Changes to a minibinder against a Deinococcus cytochrome c domain-containing protein

The target is a cytochrome c domain-containing protein from Deinococcus.

Target sequence, possibly one domain of the protein: MKRTLPALALLGSSVALAALATTPVFTKAQADAGAKVYKAQCAACHGTKLNNGGAPKLAGPDFMKKWSAPTLDDFYFIMHTTMPQTKPGSLTEKEALNVLAYILQQNSFKPGTKALTLKALKGYHFKK

Starting binder sequence: MNLDEFFEEMTDVFIEIGPKRSKEFRELVREYGEFRKQPHTPEEREEFKEEMREKMQEILEELQ

The two are predicted to dock like this:
């Protein structure tokens, strides 16, 4: 029994390490509001599927690879400061957060009960 | 003139230098955003891109 406790503790520690993985959190309401902003302000350039416009892809394996190392704070800063390119900086912080939640959802991150916040972005990546 | 291609160049460098140097590049990103808020001539766009490339090169050289 004592010798099996270390193995069970290691398994428990592995589960706890998985629970410490910093998966981005956002609500369905944020993603739904973001979808509306995306359709109105982003889709003309980036495409309705986030990868089928003339502008850089916002979904798919190439996007996820490129943006896995930077934080979501880095991505948010660039997006909020420079996008839409026809009217840079015109999205409110709430609108830009909601678009970011939508982009997360379109890259197979699941919504939950906790909202995506500006303060949390430095701890998140486009990584599961 | 396609500032979109320059934007990709700038963001690729931003990602490469990592978070320790992102403060200096965030200032460049703000400068790009401000530049795009107004119309410019093709000559002004070329001058802007060259100035920004010089600033990016200076930051990259400091990383060495």
């Amino acid at each position: 029994m004592k010798r099996t406790l270390p193995a069970l503790a290691l398994l428990g520690s592995s589960v706890a390490l998985a629970a410490l993985a910093t998966t981005p959190v956002f609500t369905k309401a944020q993603a739904d509001a973001g979808a509306k902003v995306y359709k109105a302000q982003c889709a003309a350039c980036h495409g309705t599927k986030l990868n089928n416009g003339g502008a850089p892809k916002l979904a798919g394996p190439d996007f996820m690879k490129k943006w896995s190392a930077p934080t979501l704070d880095d991505f948010y800063f660039i997006m909020h400061t420079t996008m839409p390119q026809t009217k840079p900086g015109s999205l409110t912080e709430k609108e830009a957060l909601n678009v970011l939640a939508y982009i997360l959802q379109q890259n197979s991150f699941k919504p939950g009960t906790k909202a995506l916040t500006l303060k949390a972005l430095k701890g998140y990546h486009f990584k599961k | 003139m396609n500032l979109d291609e320059f934007f990709e160049e700038m963001t690729d460098v931003f990602i490469e230098i990592g978070p320790k140097r992102s403060k200096e590049f965030r200032e460049l990103v703000r400068e790009y955003g401000e530049f795009r808020k107004q119309p410019h001539t093709p000559e002004e766009r070329e001058e802007f891109k060259e100035e920004m490339r010089e600033k990016m090169q200076e930051i990259l050289e400091e990383l060495q």

All structures and shifts in binding described here are predictions, not measurements.

The first candidate changes binder F to M at position 14 and R to K at position 36, and is expected to reduce affinity. In the binder's first helix, F14 lies against target D74 and I78; methionine keeps I78 but trades D74 for W67 and P70. In the second helix, lysine preserves the arginine's hydrogen bond to target Q85 and adds contact with P88. Losing the aromatic ring may be the cost, though neither change is tested alone. The starting design remains the parent sequence, the best so far and the basis for the next candidate.

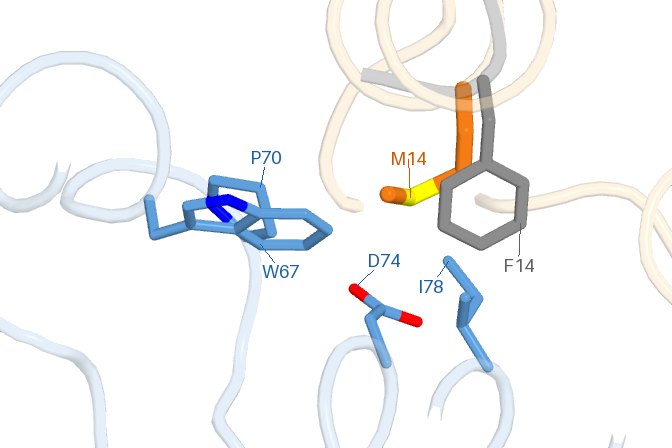
F to M at position 14, with the old side chain gray, the new one orange and target W67, P70, D74 and I78 blue. These views use one predicted model apiece and draw its polar contacts as dashes; only those that persist from model to model count as bonds in the text.

Changing Y to G at position 32 is predicted to be severely damaging. This second-helix tyrosine rests on target T82 and hydrogen bonds to Q85, and without it the binder cannot be placed reliably. Glycine offers neither interaction and may also loosen the helix.

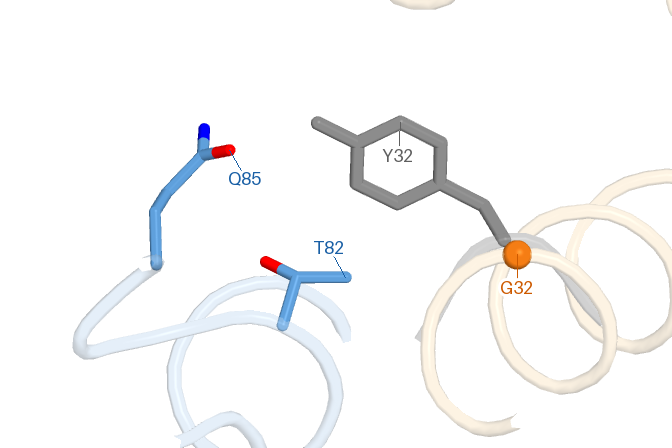
Y to G at position 32, overlaid on the parent's pose, with target T82 and Q85.

A change of D to E at position 12 is predicted to be tolerated, with no clear gain, and is not kept. Either acid forms a salt bridge from the first helix to target K66, suggesting that this pairing accepts some variation in length.

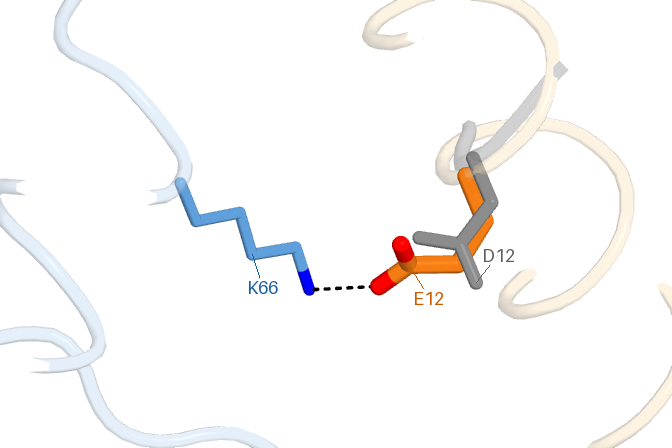
D to E at position 12, beside target K66.

Combining R to K at position 30 with Y to W at position 32 comes out behind in the prediction. In the second helix, lysine leans on target F77 as arginine does. Tryptophan still covers target T82, but the hydrogen bond to Q85 disappears. The missing tyrosine hydroxyl is a plausible cause, although the lysine could contribute.

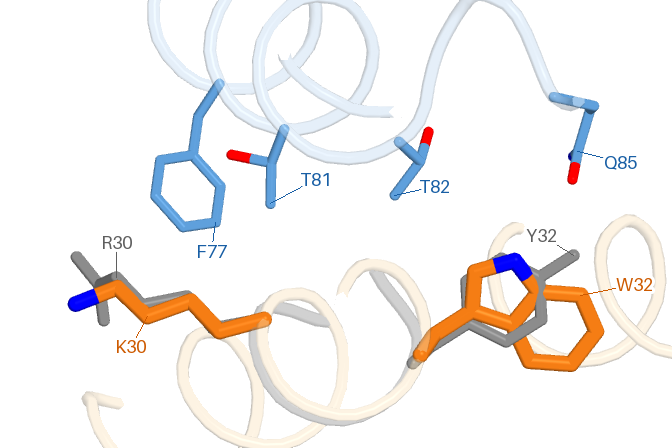
R to K at position 30 and Y to W at position 32, with target F77, T81, T82 and Q85.

Together, V to Q at position 29 and R to I at position 30 are predicted to destabilize the complex. Binder V29 fits against target F77, I78 and T81, whereas glutamine loses T81. Isoleucine maintains position 30's contact with F77. A longer, polar amide probably suits this largely hydrophobic patch less well than valine, but the two effects cannot be separated.

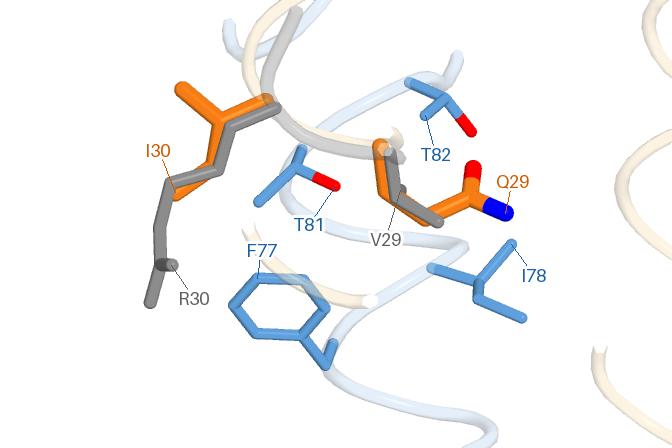
V to Q at position 29 and R to I at position 30, with target F77, I78, T81 and T82.

With R to E at position 36, expected affinity is about the same, and the parent sequence stays. The arginine's hydrogen bond and packing with target Q85 vanish, and glutamate only grazes P88. Since even a charge reversal is accepted, those contacts seem to bring little net benefit.

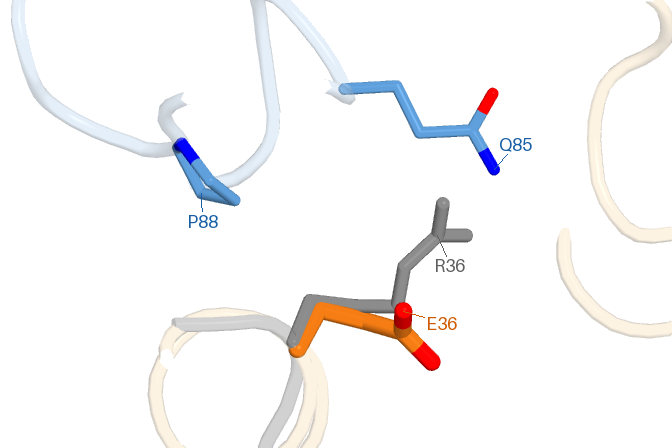
R to E at position 36, near target Q85 and P88.

The change of F to P at position 14 is expected to reduce affinity sharply. The parent's ring lies on target D74 and I78, while the proline candidate has no dependable bound arrangement. Proline removes that broad surface and lacks the backbone NH used in helical hydrogen bonding, so both packing and folding may suffer.

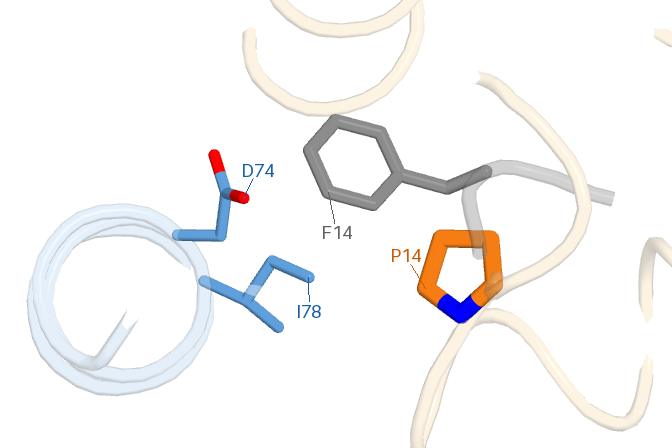
F to P at position 14, overlaid on the parent's pose, with target D74 and I78.

Pairing R to W at position 26 with Y to L at position 32 comes out far behind in the prediction. From the second helix, binder R26 forms salt bridges with target D73 and D74 and lies along F77. Tryptophan cannot complement those acids, and leucine cannot replace the tyrosine's hydrogen bond to target Q85. Either loss could explain why no convincing complex emerges.

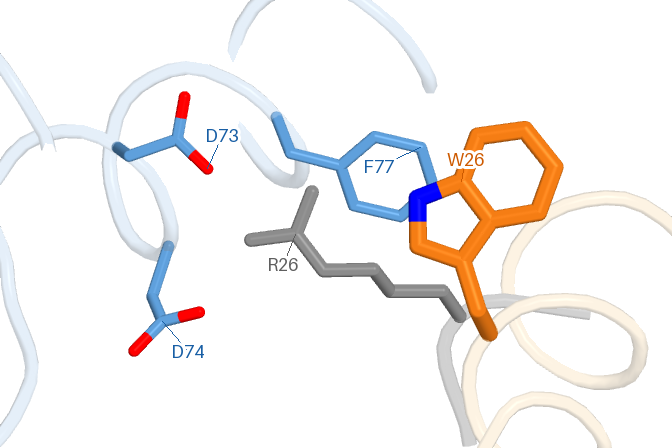
R to W at position 26, overlaid on the parent's pose, with target D73, D74 and F77.

Changing R to M at position 36 is predicted to be roughly neutral and is not carried forward. Methionine gives up the hydrogen bond to target Q85 and merely brushes Q85 and P88, again suggesting that the arginine is dispensable.

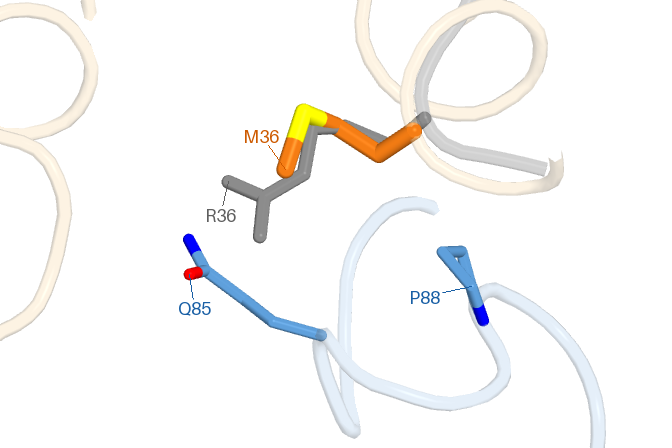
R to M at position 36, near target Q85 and P88.

A candidate with I to R at position 15 is predicted to be damaging. The first-helix isoleucine nestles against target K66, W67 and P70, but arginine loses W67 and hardly reaches the others. Poorer hydrophobic packing is a likely reason, perhaps compounded by a positive charge near target K66.

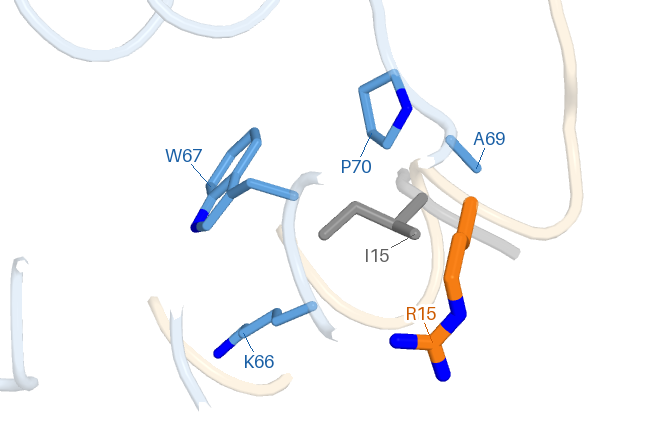
I to R at position 15, with target K66, W67, A69 and P70.

Introducing I to F at position 15 and Y to S at position 32 is predicted to destabilize the complex greatly. The binder's placement becomes uncertain, so its new contacts are unknown. Phenylalanine may crowd the isoleucine's site on target K66, W67 and P70, while serine is probably too short to reach T82 and Q85 as tyrosine does.

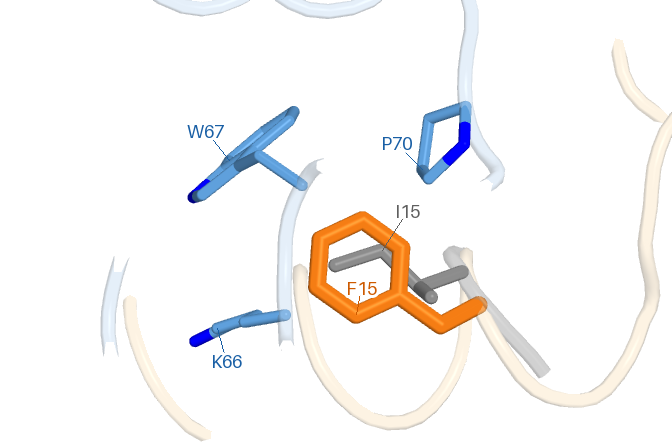
I to F at position 15, with target K66, W67 and P70.

The combination of S to K at position 22 and Y to H at position 32 is expected to reduce affinity substantially. Binder S22, in a loop, only skims target D74, so the tyrosine's hold on target T82 and Q85 looks like the greater loss. Histidine is shorter and more polar, but with two changes and no trustworthy bound model, the cause stays open.

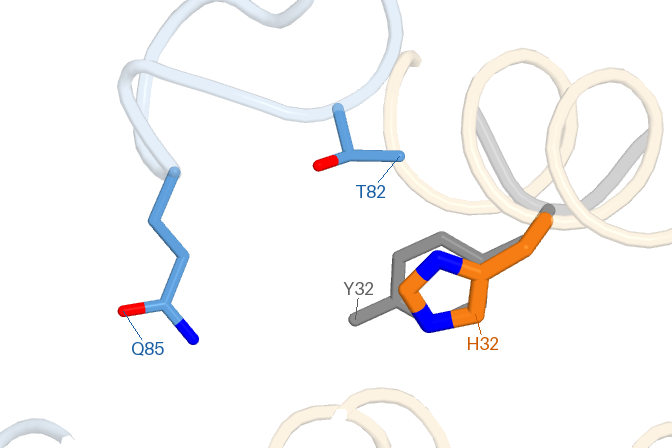
Y to H at position 32, with target T82 and Q85.

Changing R to N at position 36 is predicted to be advantageous, and this candidate becomes the parent sequence. Asparagine drops the hydrogen bond to target Q85 and makes only glancing contact with Q85 and P88. Elsewhere, binder T11 gains a hydrogen bond to target K66. That bond also appears in candidates that fall behind, so the contacts do not readily explain the gain.

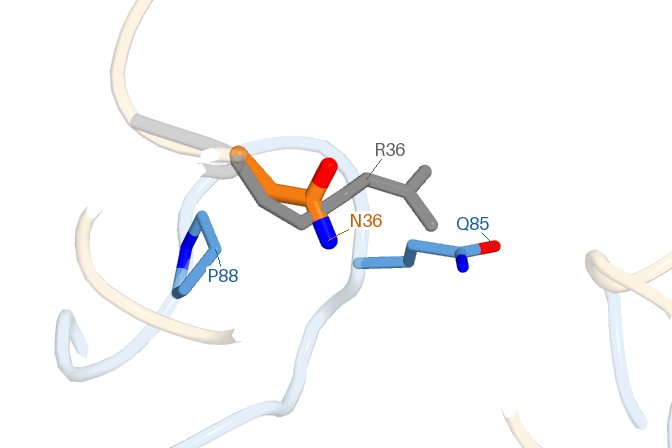
R to N at position 36, near target Q85 and P88.

Adding D to F at position 4 and P to G at position 19 is expected to enhance affinity, and both changes are kept. Near the binder's N terminus, D4 scarcely meets target Q85, whereas phenylalanine spreads across C45, A55, P56 and Q85. Loop position 19 has no persistent target contact before or after. Burying more nonpolar surface is an appealing explanation, though a freer loop may also help.

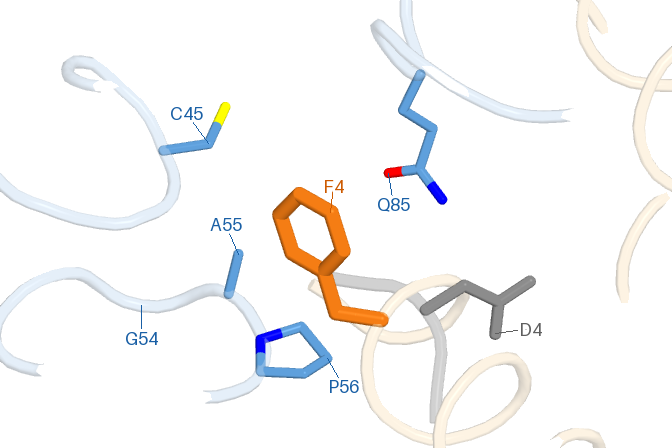
D to F at position 4, with target C45, G54, A55, P56 and Q85.

A candidate carrying F to N at position 14 and K to I at position 37 is predicted to be highly damaging. In this parent, F14 spans target W67, P70, D74 and I78, and second-helix K37 rests on target P88. The candidate yields no reliable binding geometry. A small amide seems a poor substitute for the ring, consistent with the other replacements of F14, but isoleucine may share the blame.

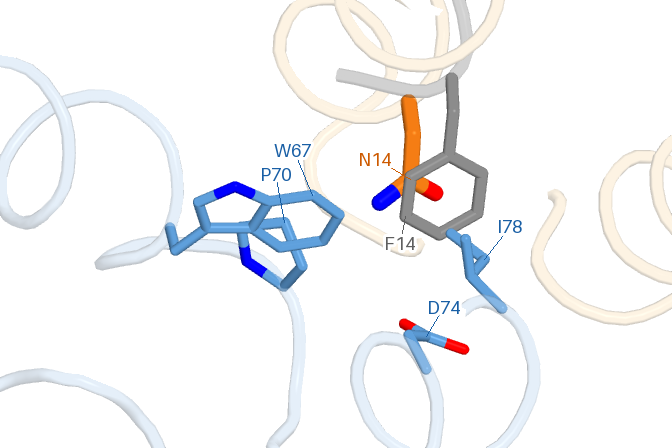
F to N at position 14, with target W67, P70, D74 and I78.

The single change of K to G at position 20 is predicted to stabilize the complex and joins the parent sequence. The loop lysine has no lasting target contact, while glycine makes a backbone hydrogen bond to target D74, perhaps because it permits conformations that lysine disfavors. Packing also shifts: binder F7 gains target P56, binder T11 gains I78, and binder F14 exchanges W67 and P70 for F77. Binder F4 loses target C45.

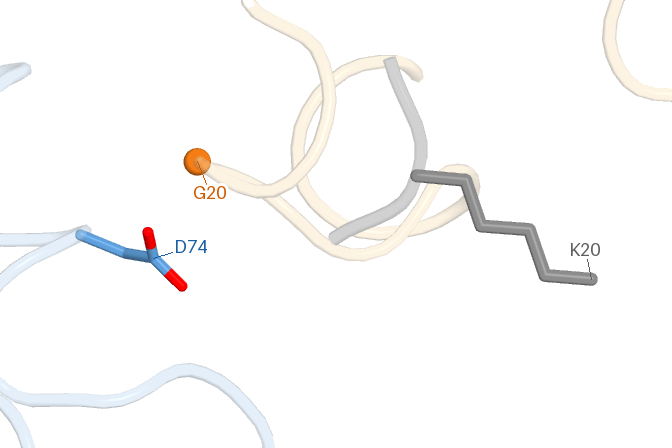
K to G at position 20, with the old binder overlaid on the new pose, beside target D74.

Changing I to L at position 15 along with R to E at position 45 comes out far behind in the prediction. Leucine meets target K66, W67 and P70 just as isoleucine does, and third-helix position 45 has no sustained target contact in either form. Binder T11 loses its hydrogen bond to target K66, and binder F14 loses F77. These differences hardly account for so large a drop; altered branching or the charge reversal could be involved.

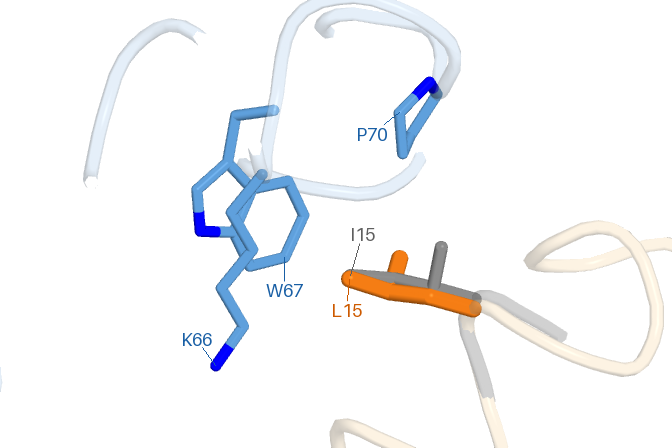
I to L at position 15, with target K66, W67 and P70.

Together, R to P at position 21 and G to A at position 33 are expected to reduce affinity. In the loop, proline meets target D74 where arginine has no regular contact. In the second helix, alanine settles on target T81, where glycine only grazes T81 and P88. However, binder F4 loses target A55, and binder F7 loses P56 and I78. The added contacts may nudge the binder away from better packing elsewhere.

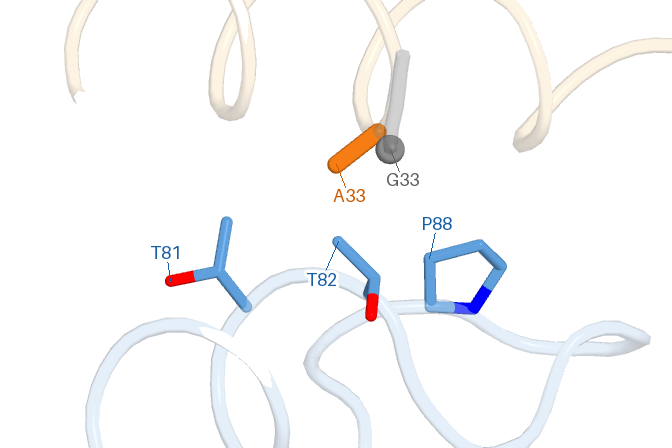
G to A at position 33, with target T81, T82 and P88.

The best design overall carries D to F at position 4, P to G at position 19, K to G at position 20 and R to N at position 36. It comes out far ahead of the starting binder in the prediction, with a confidently modelled interface.

Final binder sequence: MNLFEFFEEMTDVFIEIGGGRSKEFRELVREYGEFNKQPHTPEEREEFKEEMREKMQEILEELQ

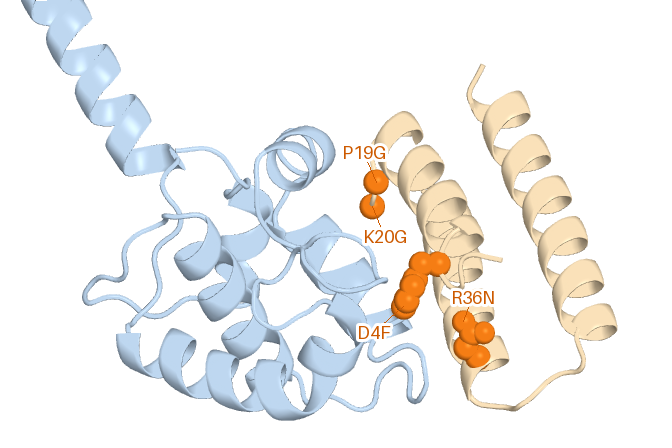
The whole final complex, with the target pale blue, the binder pale orange and side chains that differ from the start as orange spheres.

For this target, the predictions favor a hydrophobic binder face, with F7, F14 and compact V29 gathered around target I78 and its neighbors, and I15 against target K66, W67 and P70. An aromatic residue at binder position 4 extends that face toward target A55 and P56. Position 32 favors tyrosine, which combines packing on target T82 with a hydrogen bond to Q85.

Around this core, the favored design pairs binder R26 with target D73 and D74, and binder T11 and an acid at position 12 with target K66. It has glycines at loop positions 19 and 20, the latter bonding to target D74 through its backbone. Position 36 accepts varied side chains, with asparagine the best of those tried. The predictions argue against replacing binder F14 or Y32 or putting a positive charge at position 15. Less certainly, since the evidence comes from paired changes, they also discourage removing the charge at position 26, making position 29 polar, or adding contacts at the expense of the packing by F4 and F7.